The target is a RelE/ParE family toxin of a type II toxin-antitoxin system from a Verrucomicrobiota bacterium, possibly just one domain of it: MEPWKIVFDEAAFHLFTASSAFERRKLLDAFADLRTNPQRDADYEGKDAAGRILSVWAMRPFLITYWLDSFISEIRIVNIEKIKY

The starting binder is a 119-residue nanobody (VHH): QVKLQESGGGLVQPGESLTLSCAVSVRISTLLSVGWYRQAPGKQREMVASIARSGSISYLDSVKGRFTVSRDNTKNTVKLQMNSLKPEDTAIYYCNAVGPEGEWSRRYWGQGTQVTVSS

This is the structural model for those sequences.
Amino acid sequence: MEPWKIVFDEAAFHLFTASSAFERRKLLDAFADLRTNPQRDADYEGKDAAGRILSVWAMRPFLITYWLDSFISEIRIVNIEKIKY
Amino acid sequence: QVKLQESGGGLVQPGESLTLSCAVSVRISTLLSVGWYRQAPGKQREMVASIARSGSISYLDSVKGRFTVSRDNTKNTVKLQMNSLKPEDTAIYYCNAVGPEGEWSRRYWGQGTQVTVSS
């Protein structure tokens, strides 16, 4: 059985690498929690253009959009947004 | 950076075979997985075959028994043997890799090679 892996799509990778060192550590800690419980209830649900259900986790100040590819044990991080208030 | 270069695509008739090859610019043993995706016109890119570093292999259900993925860590190549090809297999095929190991990984793509199965 393969362990769950955090795998960035391109948009998420660009936001992540553009973030400060403090922000990157905060995101990585959140991803570690997600790896231990990938089936957690999401804060919101969305759909992509093909109708795939996407999970949205509101981890202030970030919104993390992901889906689980349980076929290959990947947590696909589709997008990361920083919300300004 | 991981660079991936596909070869072996072409035009074939239904029932024929093709072998796709992918040259990988780093030692495959340092990657978490390698494999193949495909994208038909107007459709989303879909996983066709994946080999984890452990050697565990996964296939798209519609290609099981017809396609075989393999890797050669010495030659740094990934291959996809495609047998009994059908028109629905027509797509651009992309070599794919995930790595490096760590708290997070990145997915890398090749430029793609066209496979066309005439109807």

The site on the target spans strand residues K5, I6, V7, F8, E74 and R76, helix residues F13, F16, R25, L28 and R35, and loop residues E2, A50, F71 and I72. The nanobody meets it with all three of its binding loops, CDR1, CDR2 and CDR3, and with part of its framework. Numbering runs sequentially along each chain and follows no antibody scheme.

All structures and outcomes here are computed, and none has been confirmed by experiment. Each candidate makes one edit to the parent sequence, the best design so far, and is compared with it.

Problem. What happens when the binder takes E103→A in CDR3?

Solution. Predicted binding is reduced. E103 forms a salt bridge with the target's R25 and rests against its L28, while the alanine candidate cannot be placed with confidence. Losing both the negative charge and the reach of glutamate is a plausible cause. The parent sequence stands.

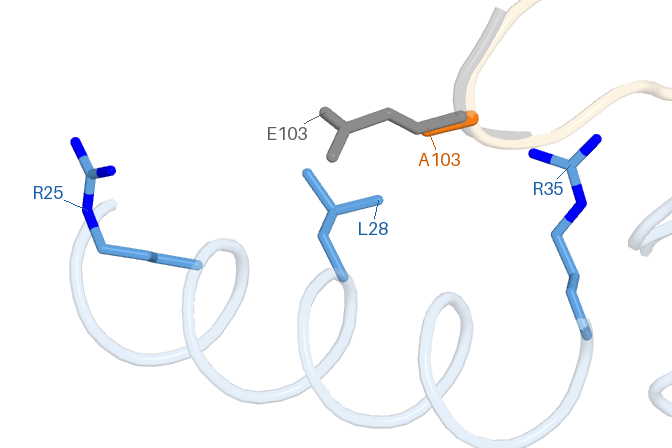
E103→A near the target's R25, L28 and R35, with the old side chain gray, the new one orange and target residues blue. Throughout, dashed lines are the polar contacts of just the one model drawn; the discussion ignores those that don't recur across predictions.

Problem. How does S58→K in CDR2 fare?

Solution. The edit is predicted to be helpful. Serine already lies against the target's F71; lysine keeps that contact and adds a hydrogen bond to the F71 backbone. Its long hydrocarbon stem and polar tip seem suited to doing both jobs at once. K58 joins the parent sequence.

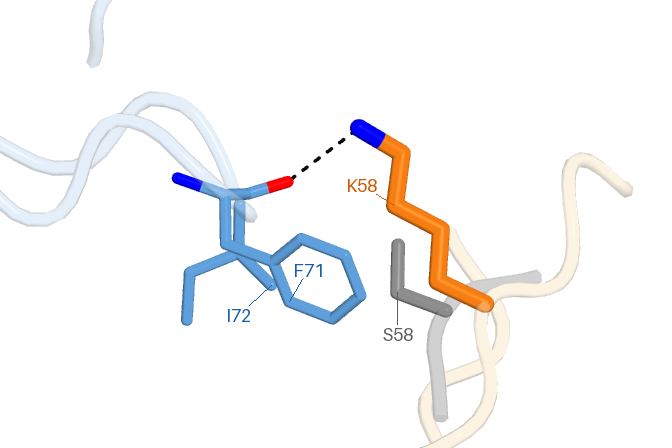
S58→K with the target's F71 and I72.

Problem. What does A52→Y do in CDR2?

Solution. It is predicted to be harmful. A52 has no consistent contact with the target in this parent sequence, and with tyrosine the pose becomes uncertain. No lost contact explains this, though the hydroxyl at the ring's tip may be hard to accommodate. Alanine stays.

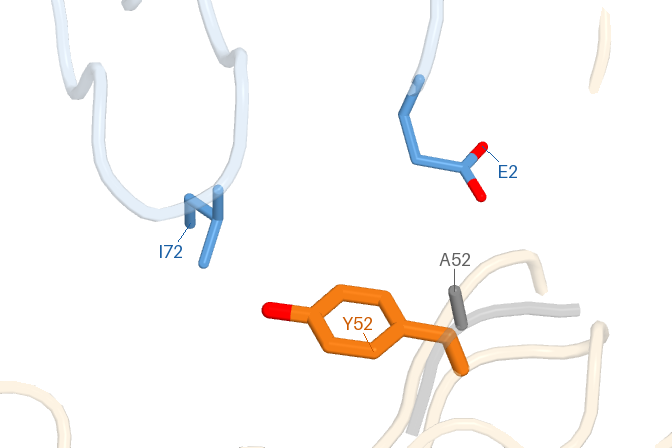
A52→Y with the target's E2 and I72.

Problem. Can lysine stand in for arginine in CDR3, as R107→K?

Solution. Predicted binding is sharply reduced. R107 makes a salt bridge with the target's E74 and lies against its R76, despite their like charges. The lysine candidate has no reliable pose. Positive charge alone appears insufficient: arginine's flat guanidinium group can offer several hydrogen bonds and stack on another arginine, which lysine cannot match. R107 is retained.

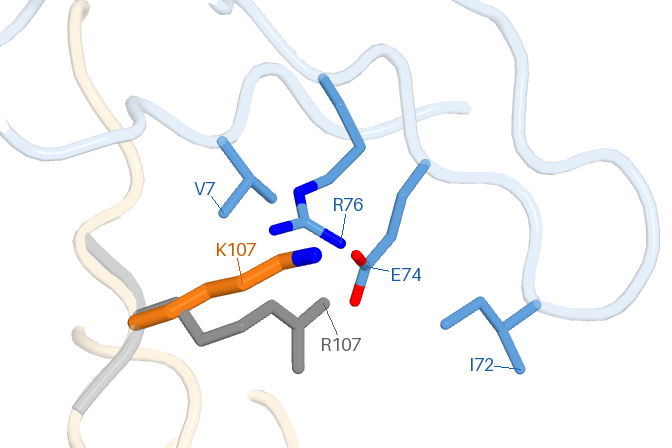
R107→K, laid onto the earlier design's pose, with the target's V7, I72, E74 and R76.

Problem. What follows from W104→A in CDR3?

Solution. Predicted binding is essentially unchanged. Tryptophan nestles among the target's I6, F8, F13, F16 and L28, whereas alanine keeps only F16. The binder's S105 also loses its backbone hydrogen bond to the target's I6, while the binder's R106 gains contact with the target's E10. These contacts do not explain why so much packing can go at no clear cost. With nothing gained overall, W104 remains.

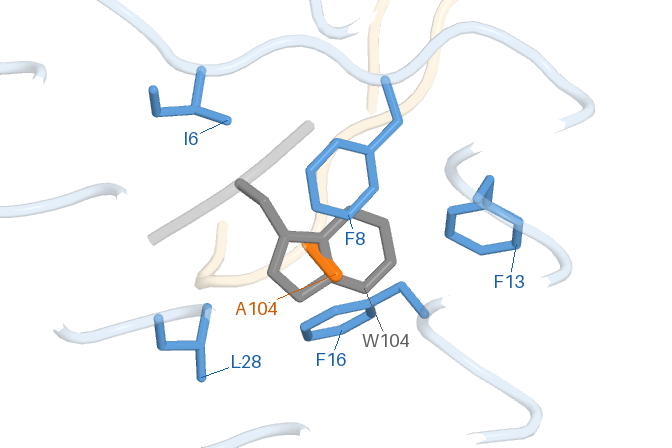
W104→A with the target's I6, F8, F13, F16 and L28.

Problem. How does the complex respond to S105→D in CDR3?

Solution. The edit is predicted to be very harmful. The backbone of S105 hydrogen-bonds to the backbone of the target's I6 and F8, as neighbouring strands do in a sheet. With aspartate, no dependable pose emerges. Such pairing draws the chains close, so a larger, charged side chain may not fit. Serine is kept.

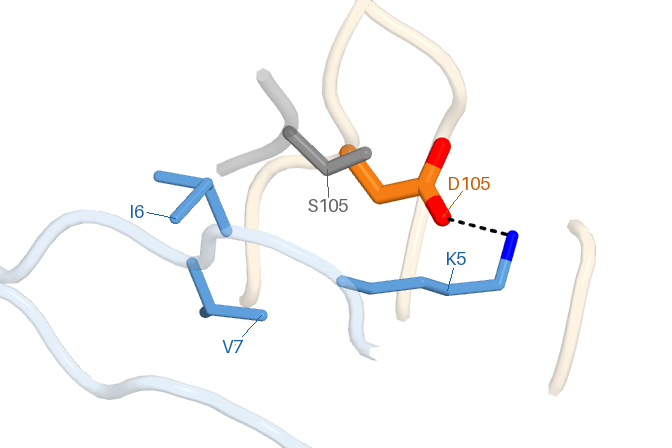
S105→D with the target's K5, I6 and V7.

Problem. What is the effect of S54→G in CDR2?

Solution. It is predicted to be harmless, though no help either. In this parent sequence S54 only grazes the target's E2, and glycine makes no lasting contact. So slight a touch probably leaves little to lose. The edit is not carried forward.

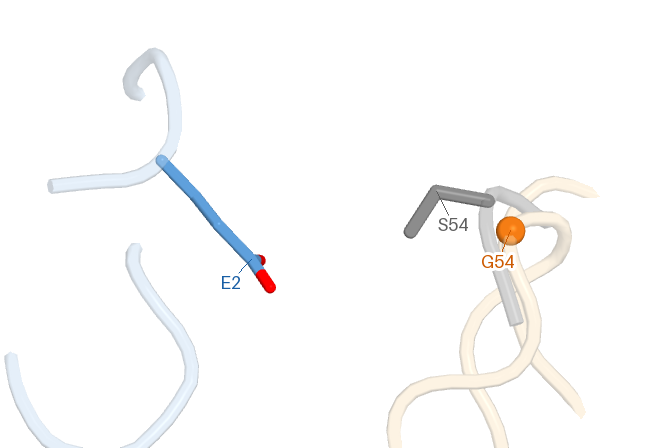
S54→G with the target's E2.

Problem. Where does L32→M in CDR1 lead?

Solution. To greatly reduced predicted binding. Leucine leans on the target's K5, whose side chain is hydrocarbon for most of its length. Methionine is also nonpolar, yet this candidate's placement is unreliable. A longer, more flexible chain may suit the spot less well than a compact, branched one. The parent sequence is unaltered.

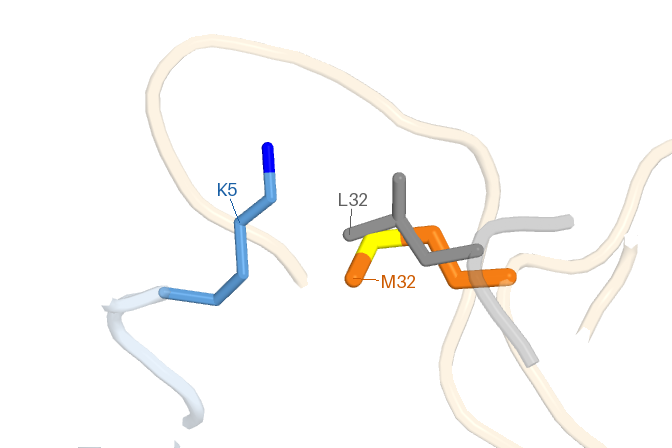
L32→M with the target's K5.

Problem. What about S105→V in CDR3?

Solution. Predicted binding is again much reduced. Serine's backbone pairing with the target's I6 and F8 gives way to an uncertain pose. Valine is uncharged and usually comfortable in strands, so crowding is a likelier explanation than charge at this position. S105 stays.

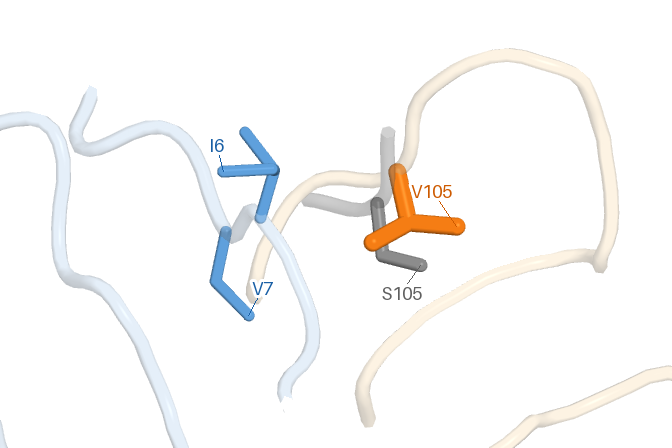
S105→V with the target's I6 and V7.

Problem. What comes of V98→L in CDR3?

Solution. The prediction is that it does severe harm. V98 sits against the target's V7, a small nonpolar pairing, and the leucine candidate finds no convincing arrangement. One extra carbon may be more than the space allows. Valine is retained.

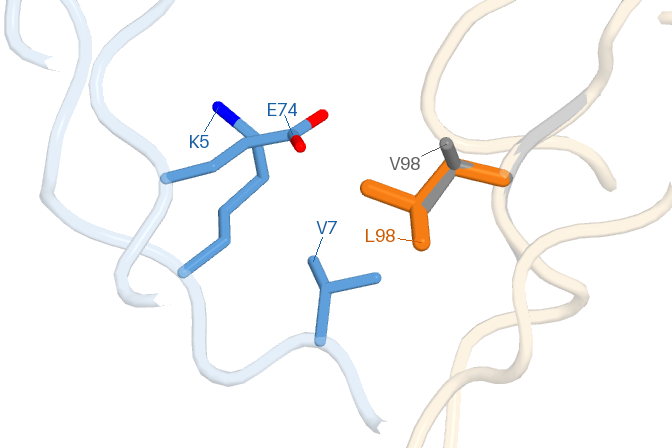
V98→L, laid onto the earlier design's pose, with the target's K5, V7 and E74.

Problem. And V98→I, which keeps valine's branch next to the backbone?

Solution. This too is predicted to be very harmful. In place of valine's contact with the target's V7 there is no trustworthy pose. Leucine and isoleucine branch differently but are equally large, which points to size as the limit. V98 stays.

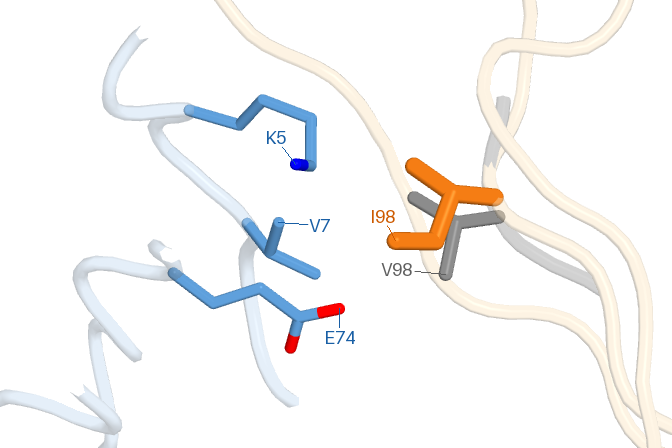
V98→I with the target's K5, V7 and E74.

Problem. How does A52→F in CDR2 turn out?

Solution. Predicted binding is improved. Where alanine makes no regular contact, phenylalanine settles against the target's I72, matching one nonpolar surface with another. Since tyrosine differs only by its hydroxyl, the comparison suggests that a ring is welcome here and a polar tip is not. F52 enters the parent sequence.

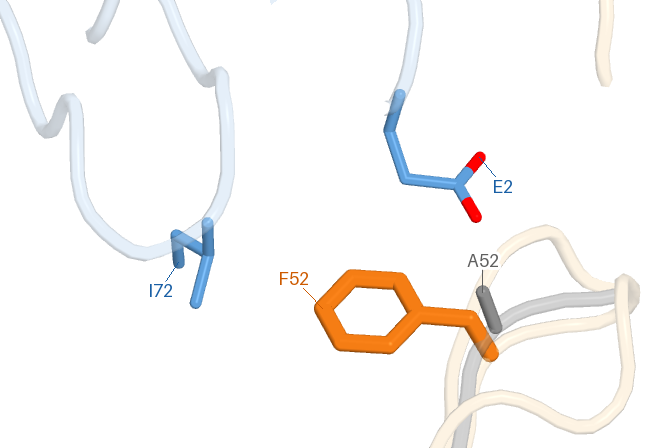
A52→F with the target's E2 and I72.

Problem. What does S105→M in CDR3 bring?

Solution. A steep reduction in predicted binding. Serine pairs through its backbone with the target's I6 and F8, but the methionine candidate cannot be positioned reliably. Charged, branched and flexible replacements have now fared alike, and all are larger than serine, consistent with a tight space. S105 is kept.

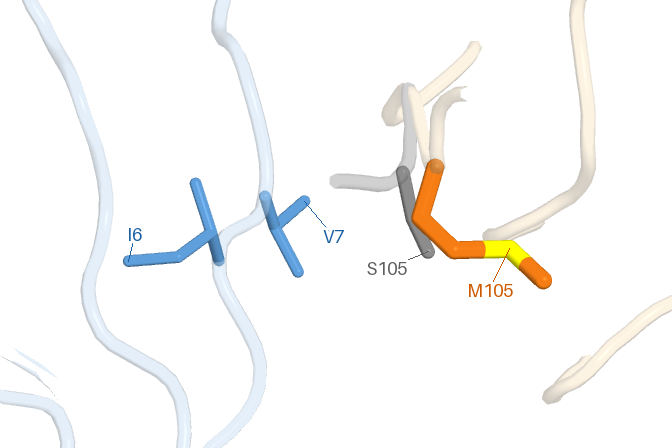
S105→M with the target's I6 and V7.

Problem. What is the result of S50→T in CDR2?

Solution. The edit is predicted to be helpful. Serine has no persistent contact, while threonine just brushes the target's I72, and the binder's S56 gains a hydrogen bond to the target's E2. The added methyl group may act partly indirectly, by adjusting how CDR2 sits. T50 is carried forward.

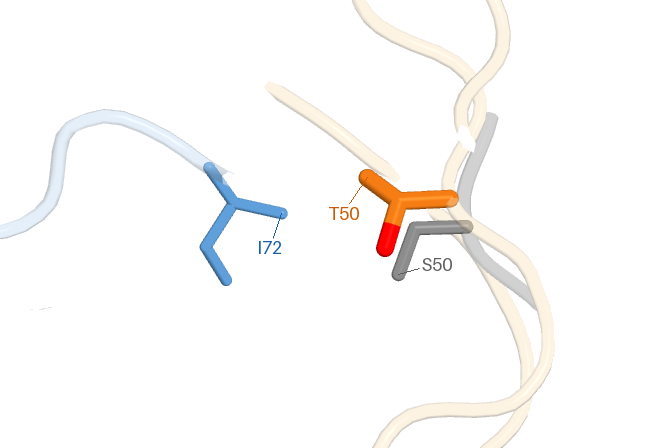
S50→T with the target's I72.

Problem. What if a charge in CDR3 is reversed, with R107→D?

Solution. Predicted binding is strongly reduced. Arginine bridges to the target's E74 and sits near the like charge of its R76. Aspartate instead forms a salt bridge with R76 and a backbone hydrogen bond with the target's F8. These look attractive, so the new contacts alone do not explain the outcome. Together with the lysine candidate, it suggests that arginine's particular fit to E74 matters most. R107 remains.

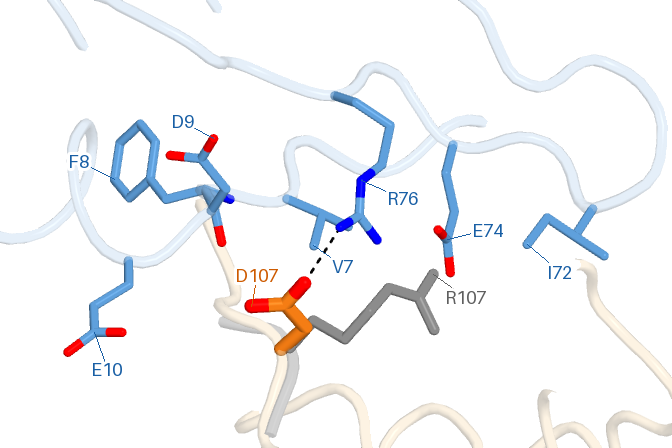
R107→D with the target's V7, F8, D9, E10, I72, E74 and R76.

Problem. Does Y59→F in CDR2 make a difference?

Solution. Predicted binding is about the same. Either ring makes only glancing contact with the target's F71, so the hydroxyl seems to contribute little to the interface. The parent sequence keeps Y59.

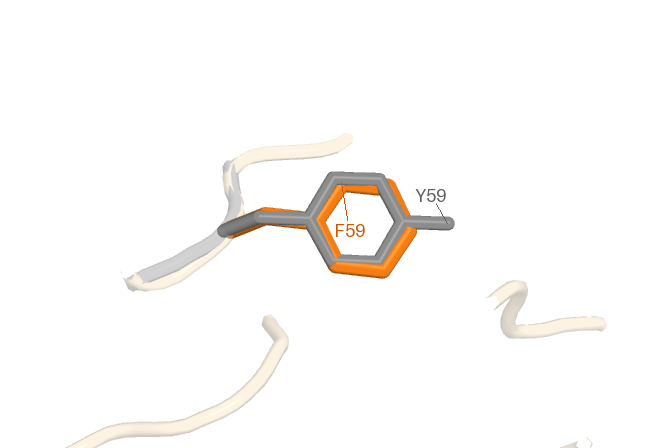
Y59→F, with no target residue close enough to be drawn.

Problem. What happens with R106→G in CDR3?

Solution. It is predicted to be highly harmful. R106 rests on the target's F13, and with glycine the pose is in doubt. Removing the side chain gives up that packing and may also loosen the backbone beside the binder's S105. The edit is dropped.

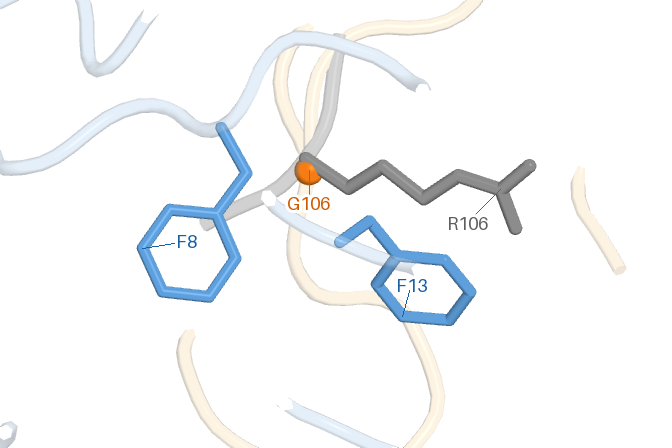
R106→G, laid onto the earlier design's pose, with the target's F8 and F13.

Problem. How does L32→V in CDR1 compare with the parent sequence?

Solution. Predicted binding is improved. Valine keeps leucine's contact with the target's K5, and the binder's E101 now forms a salt bridge with that lysine. A shorter side chain may leave room for the charges to meet, a reading that also fits the result for the longer methionine. V32 is adopted.

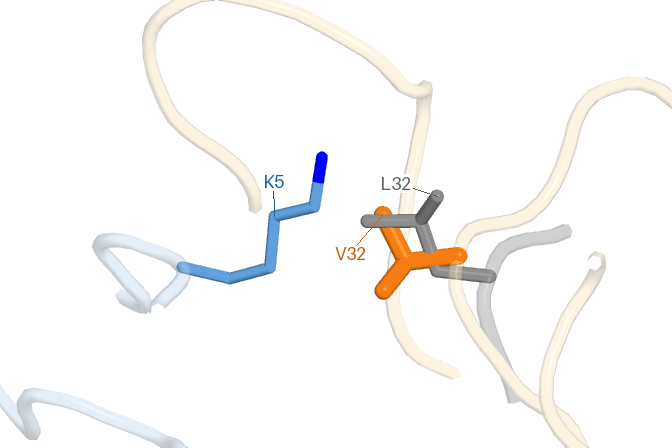
L32→V with the target's K5.

Problem. What does R106→M do in CDR3?

Solution. The edit is predicted to be helpful. Arginine lies against the target's F13, while methionine reaches both F8 and F13, although the binder's W104 loses touch with the target's L28. Taken with the glycine result, this suggests that the aromatic patch calls for a long nonpolar side chain and has no need of the charge. M106 is kept.

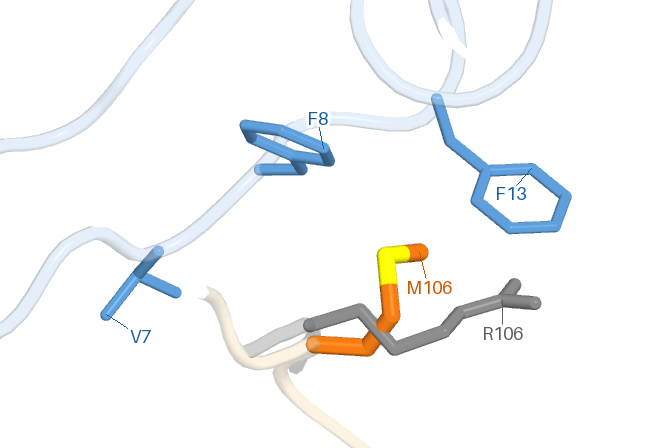
R106→M with the target's V7, F8 and F13.

The best design overall carries L32→V, S50→T, A52→F, S58→K and R106→M. Its predicted binding is greatly improved over the start, and its interface is modelled with confidence.

Its sequence is: QVKLQESGGGLVQPGESLTLSCAVSVRISTLVSVGWYRQAPGKQREMVATIFRSGSIKYLDSVKGRFTVSRDNTKNTVKLQMNSLKPEDTAIYYCNAVGPEGEWSMRYWGQGTQVTVSS

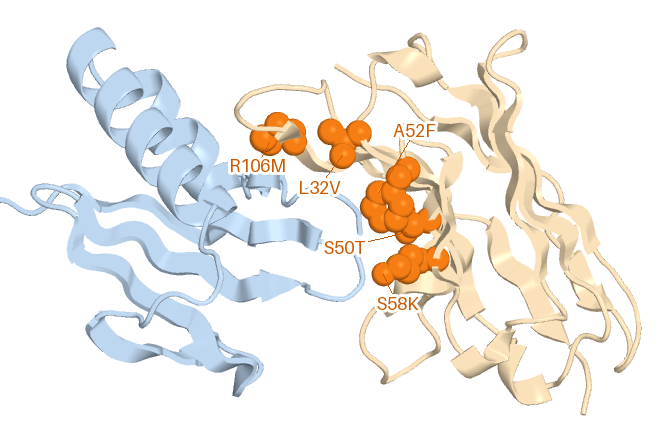
The whole final complex, with the target pale blue, the binder pale orange and the side chains that differ from the start as orange spheres.

What, then, does this target want from a binder? The predictions favor a CDR3 that pairs backbone to backbone with the target's I6 and F8, with little spare room around it. That means serine at binder position 105 and valine at 98, against the target's V7. They also favor arginine at 107 for the target's E74, glutamate at 103 for its R25, and methionine at 106 for its F8 and F13. The binder's W104 covers much nonpolar surface, yet alanine there is predicted to do about as well.

Around this core, the predictions favor a compact valine at binder position 32, with E101 reaching the target's K5. In CDR2 they favor phenylalanine at 52 and threonine at 50 near the target's I72, and lysine at 58 against its F71. The edits tried at 54 and 59 are predicted to matter little.

They argue against larger side chains at binder positions 98 and 105, methionine at 32, tyrosine at 52, alanine at 103, glycine at 106, and lysine or aspartate at 107. Here, even a chemically conservative edit can carry a large predicted cost.